# Reshaping a minibinder's interface with isethionate sulfite-lyase activating enzyme

The starting design was a helical minibinder of 71 residues, modelled against the isethionate sulfite-lyase activating enzyme of *Bilophila wadsworthia*.

Target sequence: MGSFEDRKATGTVFNIQKYSVHDGPGIRTIVFLKGCPLSCKWCSNPESQASHPQVAYNKGRCIGCHRCIKACEHDAITVNEDGTLSLDRGKCDVCKTLDCAHACPAQGMIIYGENKTVDQILKEVEKDALFYARSGGGMTLSGGEPLMHADIALPLLREARHRRIKTAIETCGCIPWDTLKEAAPYLNYVLFDVKQMDSEKHREGVGVGNELILSNLKKLLTEFPNLHVQVRTPIIPGFNDNDEFAYALGEFLKGYENVGYEALPYHRLGTQKYDFLSREYAMGDVSLPDGVAQRIQRIVDETRGAVTEEKK

Starting binder sequence: MSLFYFFIRFLRYFDDLDESEKIFAQIIIDLYMDNDLDDEEMEEAVQIFFSHFLRRRFGRRYYYHYFFRFR

Predicted complex (target, then binder):
Amino acid sequence: MGSFEDRKATGTVFNIQKYSVHDGPGIRTIVFLKGCPLSCKWCSNPESQASHPQVAYNKGRCIGCHRCIKACEHDAITVNEDGTLSLDRGKCDVCKTLDCAHACPAQGMIIYGENKTVDQILKEVEKDALFYARSGGGMTLSGGEPLMHADIALPLLREARHRRIKTAIETCGCIPWDTLKEAAPYLNYVLFDVKQMDSEKHREGVGVGNELILSNLKKLLTEFPNLHVQVRTPIIPGFNDNDEFAYALGEFLKGYENVGYEALPYHRLGTQKYDFLSREYAMGDVSLPDGVAQRIQRIVDETRGAVTEEKK
Amino acid sequence: MSLFYFFIRFLRYFDDLDESEKIFAQIIIDLYMDNDLDDEEMEEAVQIFFSHFLRRRFGRRYYYHYFFRFR
């Protein structure tokens, strides 16, 4: 049962996506929380990697009025020779006021992230309860890593369950086991990312080794056998798009009845947000050849002993 | 022509929908016809339905969202 204190807990949300059909069972509302311990080169939500609201600059909407420059007390904004602006991210990423965005009349300076209470978030999620009832859906926590901020993630999960909303989480697994263990009783479904089985390659791609992630996955599967865990891999050219990865993951997942697997083909989407944040997209313009994700999917499923499947 | 009427006529392509899209479309119809969705709620759901379909059927050019399943 949710507590009064749970309803008042606050977190930084950068999006609430309605009617998702790919982020857990049924039709779901996805709540995107800021903060992530990983620095994945292919990340489609770069605004999630910082835990606090961030200013971003959309030059396509800028009208050149320079109100943002006048409002900034940190001298963080300069004018380029072509009339566009440059933000000093070192100053902007520690700024608490974001006065430049509040001064902008044209949405050229925008804020990624808004502080919301559990009650505010669930008021939005509740709007679609009839879709959840008809489809077996509910709420999915996502973003960066929702459990990086357990002080909002746990109250959200508890209060959603109190309101009879089914819960899921998308997690990278790079969090303390005790945090994941505490969350598990409040979850109906887990989307668990496994990006590479070679720890050194994992570190190169996302910034950390995979030991904690794989340990947490194994503990989750063994200690919560009634909780379905859908393991997912974004299949990235040159990183995990090979049979060695697929065999290793398939062997790791063998013998569990509460696990599924989904290979997700890489798409070069969301890269404009990197520009708005003055960041470089590390993947460039690579693409994944057709059929590669399907091959990985088949090898993992065959290796782990899954029945080839029509359960979607 | 109302968006709902257009949506109903689009569903003559029902065999081109995947299972999630079929379920979503059927739920929108059922709730709206039962007066459990108002016009604004129905229109929002239908617009998002078309976004899912266009992205799946015609590729990445129609699905330019910040909310991919990648993290």

The binder's helix 2 spanned two target features, a loop running from Lys18 to His22 and a helix bearing Leu130, Phe131 and Arg134. Binder Phe24 reached both, while binder Leu31 lay against the target helix. Helix 3 met the loop around target Tyr19, and helix 4 and the tail touched other sites, including target Leu269.

All structures and outcomes here came from computer prediction, and nothing was measured in a laboratory. Each mutant was built from, and compared with, the best design so far, called the template.

## Helix 3 and the target's Tyr19 loop

H52Q was predicted to bind better than the starting design. In helix 3, His52 had hydrogen-bonded to the backbone of target Tyr19 and rested against target Val21. Glutamine bonded to the backbone of both, suggesting that its flexible amide suited the loop's exposed main chain. The pose also shifted, and binder Asp18 gained a hydrogen bond to target His22. This mutant became the template.

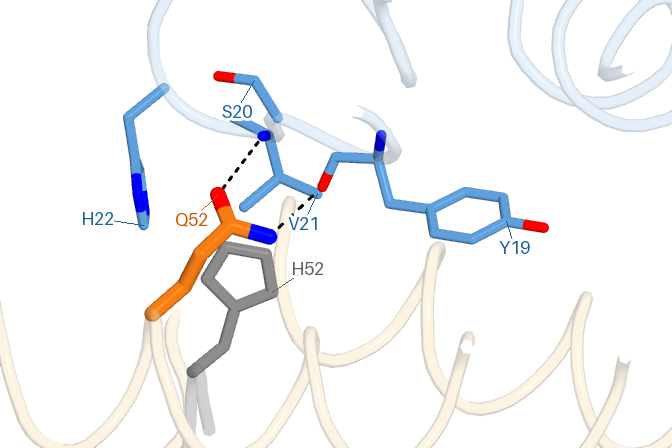
H52Q beside target Tyr19, Ser20, Val21 and His22, with the old side chain in gray, the new one in orange and target residues in blue. Only one of the repeated predictions is pictured each time, with dashes for its possible hydrogen bonds; some don't hold up in repeat predictions, and the text doesn't count them.

With E19D/E44M, predicted binding was essentially unchanged, and the template was kept. Methionine in helix 3 lay against target Lys18 and Tyr19 as glutamate had, so a negative charge seemed dispensable there. Binder position 19 went from having no steady contact to grazing target Lys312.

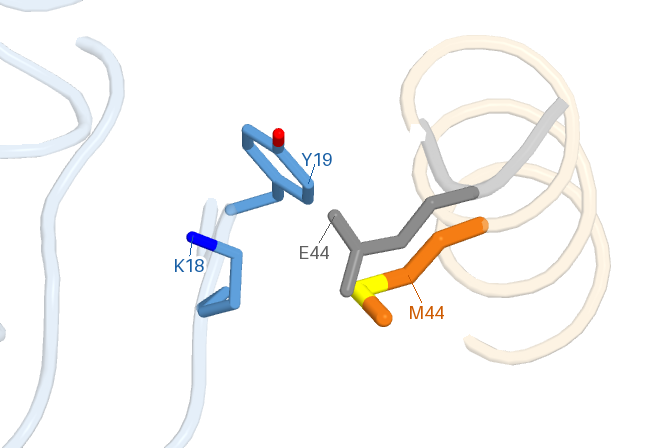
E44M with target Lys18 and Tyr19.

## The surface around target Phe131

F24Y/I28L ranked lower and was set aside. Tyrosine kept the target neighbours of binder Phe24, namely Tyr19, Val21, Ile27 and Phe131, while leucine at position 28 only brushed the Phe131 ring that isoleucine had leaned on. A hydroxyl in nonpolar surroundings or the looser fit could have been responsible, but the two helix 2 changes were not separated.

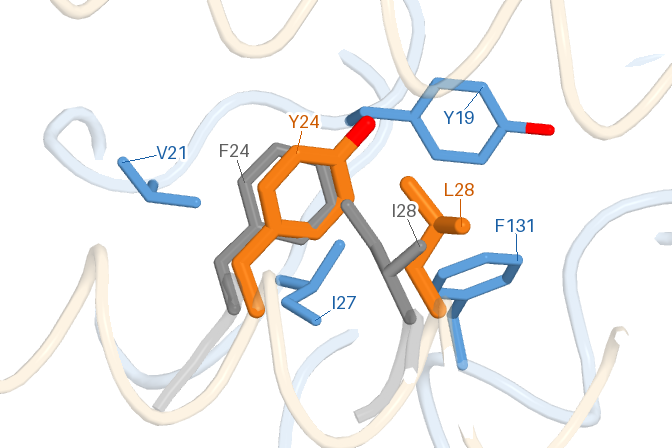
F24Y/I28L among target Tyr19, Val21, Ile27 and Phe131.

E19F/L31K was predicted to bind far more weakly and was dropped. Binder Glu19 had lacked a steady partner, whereas Leu31 had covered target Leu130 and Phe131. The mutant could not be placed reliably, so its contacts offered no explanation. One plausible cause was putting a positive charge on a hydrophobic patch near target Arg134.

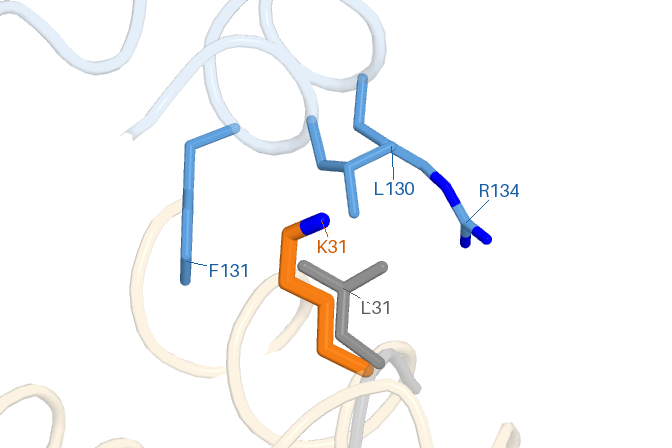
L31K, laid onto the earlier design's pose, with target Leu130, Phe131 and Arg134.

A45P ranked about level with the template and was not carried forward. Proline kept alanine's contact with target Tyr19 and also reached target Phe131, which binder Leu37 ceased to touch. Binder Asp36 gained a salt bridge to target Arg134, while binder Arg55 left target Leu269. Proline often strains a helix, but here gains and losses may have cancelled.

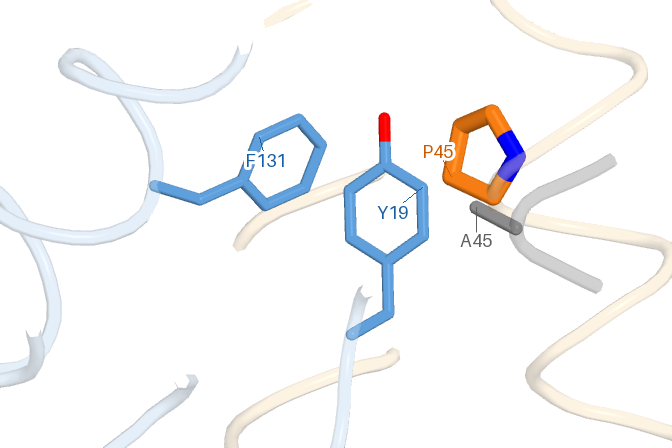
A45P with target Tyr19 and Phe131.

## Along helix 2, between target His22 and Arg134

Predicted binding was reduced by E21D/R56D, so the template stayed. Binder position 21 touched the target loop only lightly with either side chain. In helix 3, Arg56 had lain along target His22, but aspartate found no steady partner, and binder Gln52 lost its bond to the target Val21 backbone. These losses may have loosened the hold on the loop, though neither change was tested alone.

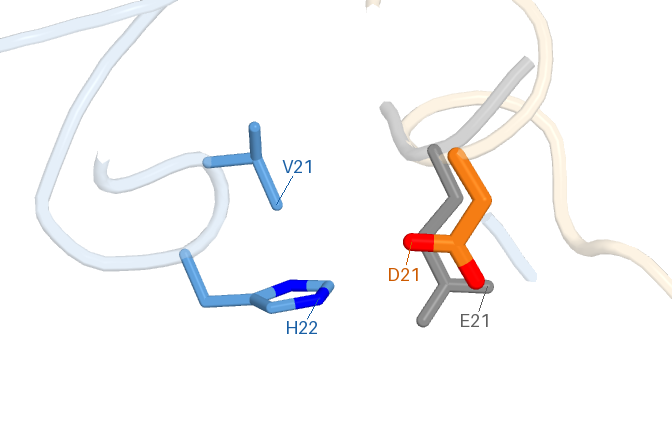
E21D near target Val21 and His22.

S20W/E21Q ranked far lower and was discarded. Binder Ser20 had nestled against target Val21 and hydrogen-bonded to its backbone. Tryptophan touched target Val21 and Gly26 without that bond, and position 21 lost its faint contact with target His22. Binder Gln52 also lost its bond to Val21. The bulky ring may have displaced the binder from the loop, and new helix 4 contacts did not compensate.

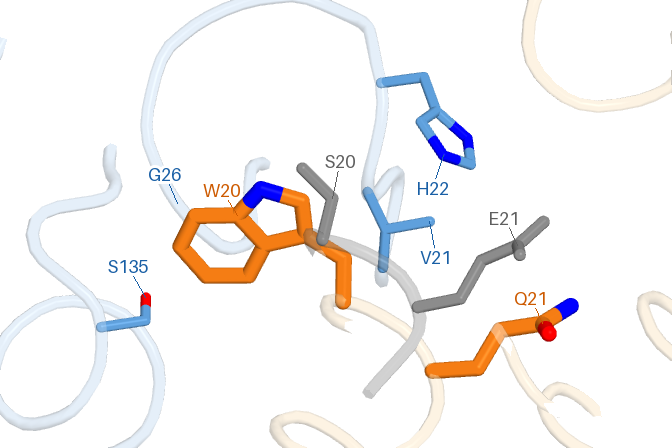
S20W/E21Q with target Val21, His22, Gly26 and Ser135.

The single change L31F was predicted to bind worse and was not kept. Phenylalanine retained leucine's contacts with target Leu130 and Phe131 and added Arg134. However, binder Ile28 lost contact with Phe131, and binder Asp34 lost its salt bridge to Arg134. The larger side chain apparently gained its extra reach at its neighbours' expense.

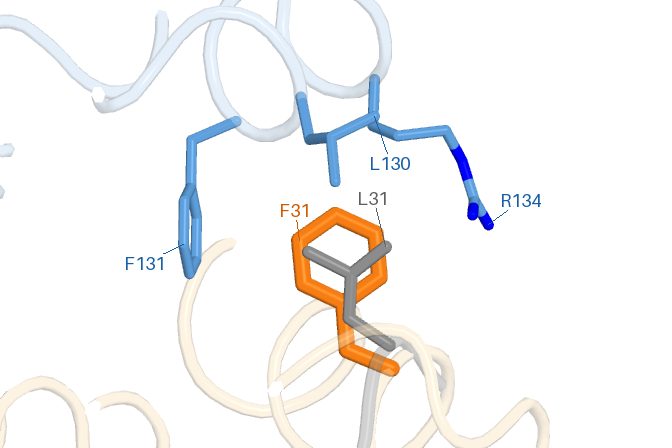
L31F with target Leu130, Phe131 and Arg134.

D18H/R56E reduced predicted binding, leaving the template in place. Both binder positions had engaged target His22, Asp18 through a hydrogen bond and Arg56 through close contact. Afterwards, His18 merely skimmed target Lys312 and Glu56 hardly reached His22. The bond from binder Gln52 to target Val21 disappeared again, consistent with a poorer fit along this loop.

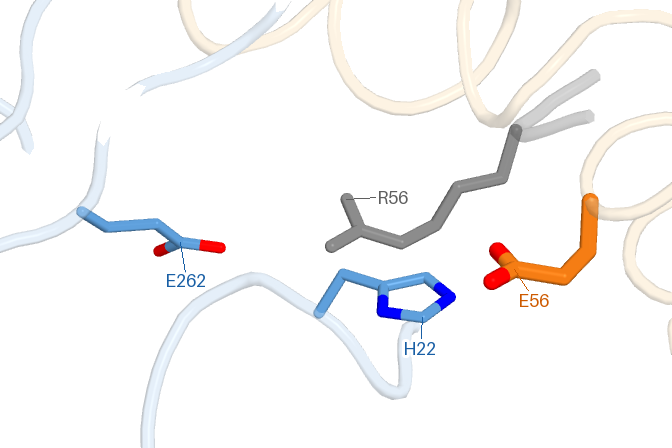
R56E with target His22 and Glu262.

## Beside target Lys18 and Val21

S20G/E44L was predicted to bind more tightly and became the template. Glycine gave up serine's hydrogen bond and scarcely met target Val21, while leucine kept glutamate's contact with target Lys18 but not Tyr19. In the shifted pose, binder Leu31 reached target Arg134. These contacts did not readily explain the gain. A smaller residue at position 20 may have let helix 2 settle differently, but neither change could be credited alone.

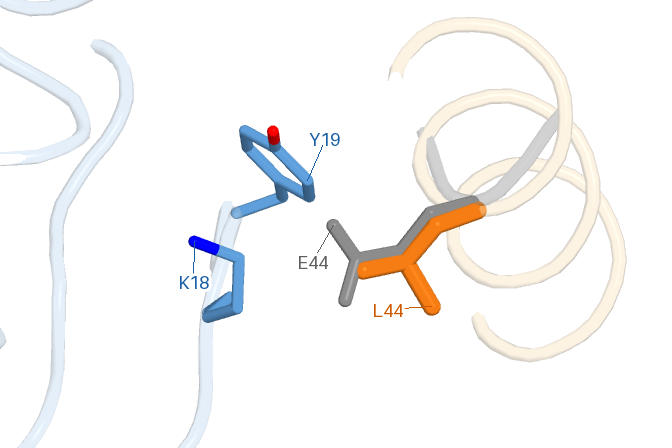
E44L with target Lys18 and Tyr19.

## Target Arg134 and the neighbouring hydrophobic surface

I27V/D34E ranked higher and was carried forward. Valine kept isoleucine's contacts with the target's Ile27, Phe131 and Arg134 but no longer met Ser135, and binder Ile28 moved off Phe131. Glutamate preserved aspartate's salt bridge to Arg134. A smaller hydrophobic residue paired with a longer acidic one may have fitted better around the arginine, although no new contact accounted for the result.

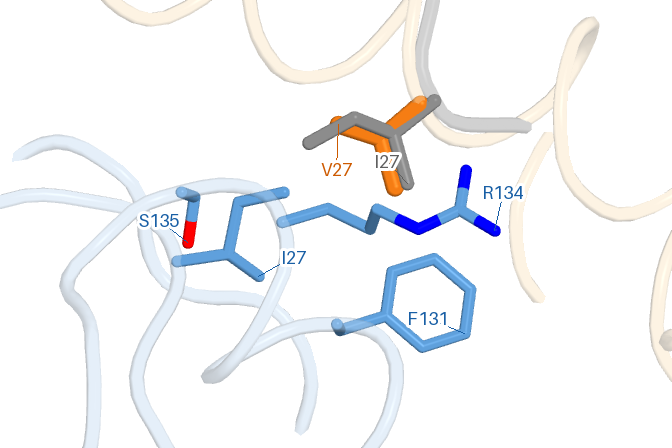
Binder change I27V with target Ile27, Phe131, Arg134 and Ser135.

With L31S, predicted binding was greatly reduced, and leucine stayed. Serine hydrogen-bonded to target Arg134 but gave up leucine's contacts with target Leu130 and Phe131. The salt bridge to Arg134 passed from binder Glu34 to Asp36. Because this change came alone, it suggested that a polar bond could not replace hydrophobic cover here.

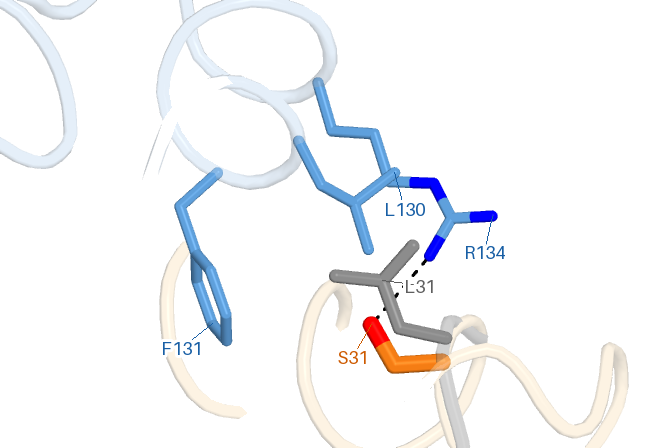
L31S with target Leu130, Phe131 and Arg134.

D30K/Y64S left predicted binding about the same and was not adopted. Binder Asp30, initially salt-bridged to target Arg134, only grazed it in this template. Lysine lay alongside the arginine, where added contact may have offset repulsion between like charges. Position 64 in helix 4 had no steady target contact before or after.

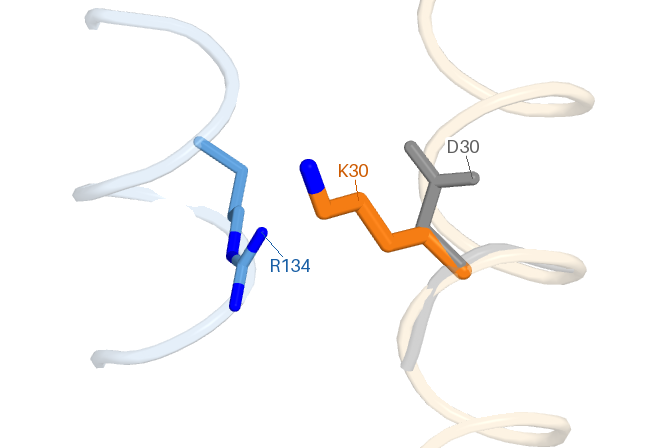
D30K beside target Arg134.

F24L improved predicted binding and gave a new template. Leucine touched the same target residues as phenylalanine had (Tyr19, Val21, Ile27 and Phe131), and binder Leu44 gained contact with Tyr19 as the pose shifted. That contact had also appeared in D30K/Y64S without a net benefit, so a better fit of the smaller side chain seemed the likelier explanation.

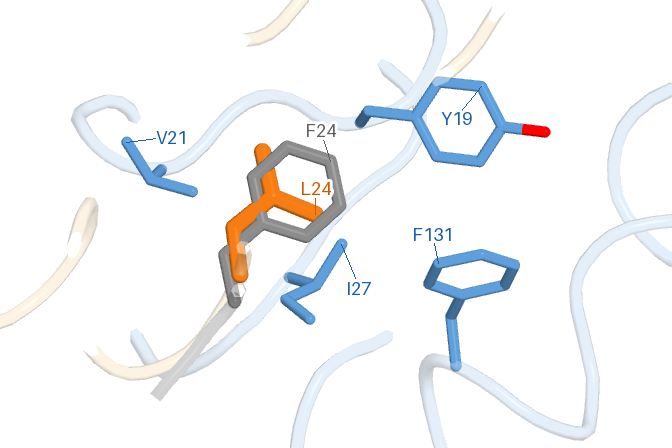
F24L among target Tyr19, Val21, Ile27 and Phe131.

## The whole interface

The best design carried S20G/F24L/I27V/D34E/E44L/H52Q. It ranked far higher than the starting design, and its interface was confidently predicted, with helix 4 and the tail no longer among the steady contacts.

Final binder sequence: MSLFYFFIRFLRYFDDLDEGEKILAQVIIDLYMENDLDDEEMELAVQIFFSQFLRRRFGRRYYYHYFFRFR

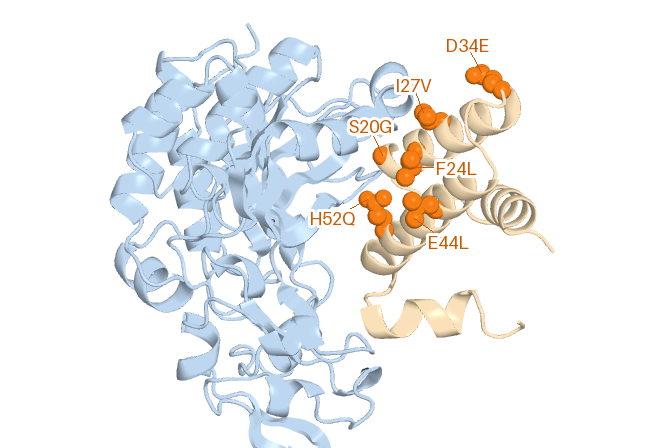
The final complex, with the target in pale blue, the binder in pale orange and side chains that differ from the start as orange spheres.

The predictions favored modestly sized aliphatic side chains along binder helix 2, with Leu24 and Val27 on the surface around target Phe131, and Leu31 covering target Leu130 and Phe131. Around this core they favored binder Gln52 bonding to the target loop's backbone, Asp18 bonding to target His22, and an acid at position 34 paired with target Arg134. Glycine at binder position 20 and leucine at 44, beside target Lys18 and Tyr19, were favored as a pair.

The clearest things to avoid were a small polar residue or a larger aromatic one at binder position 31. With less certainty, because the changes came in pairs, the predictions also disfavored lysine at 31, tyrosine at 24, a bulky residue at 20 and an acid in place of Arg56.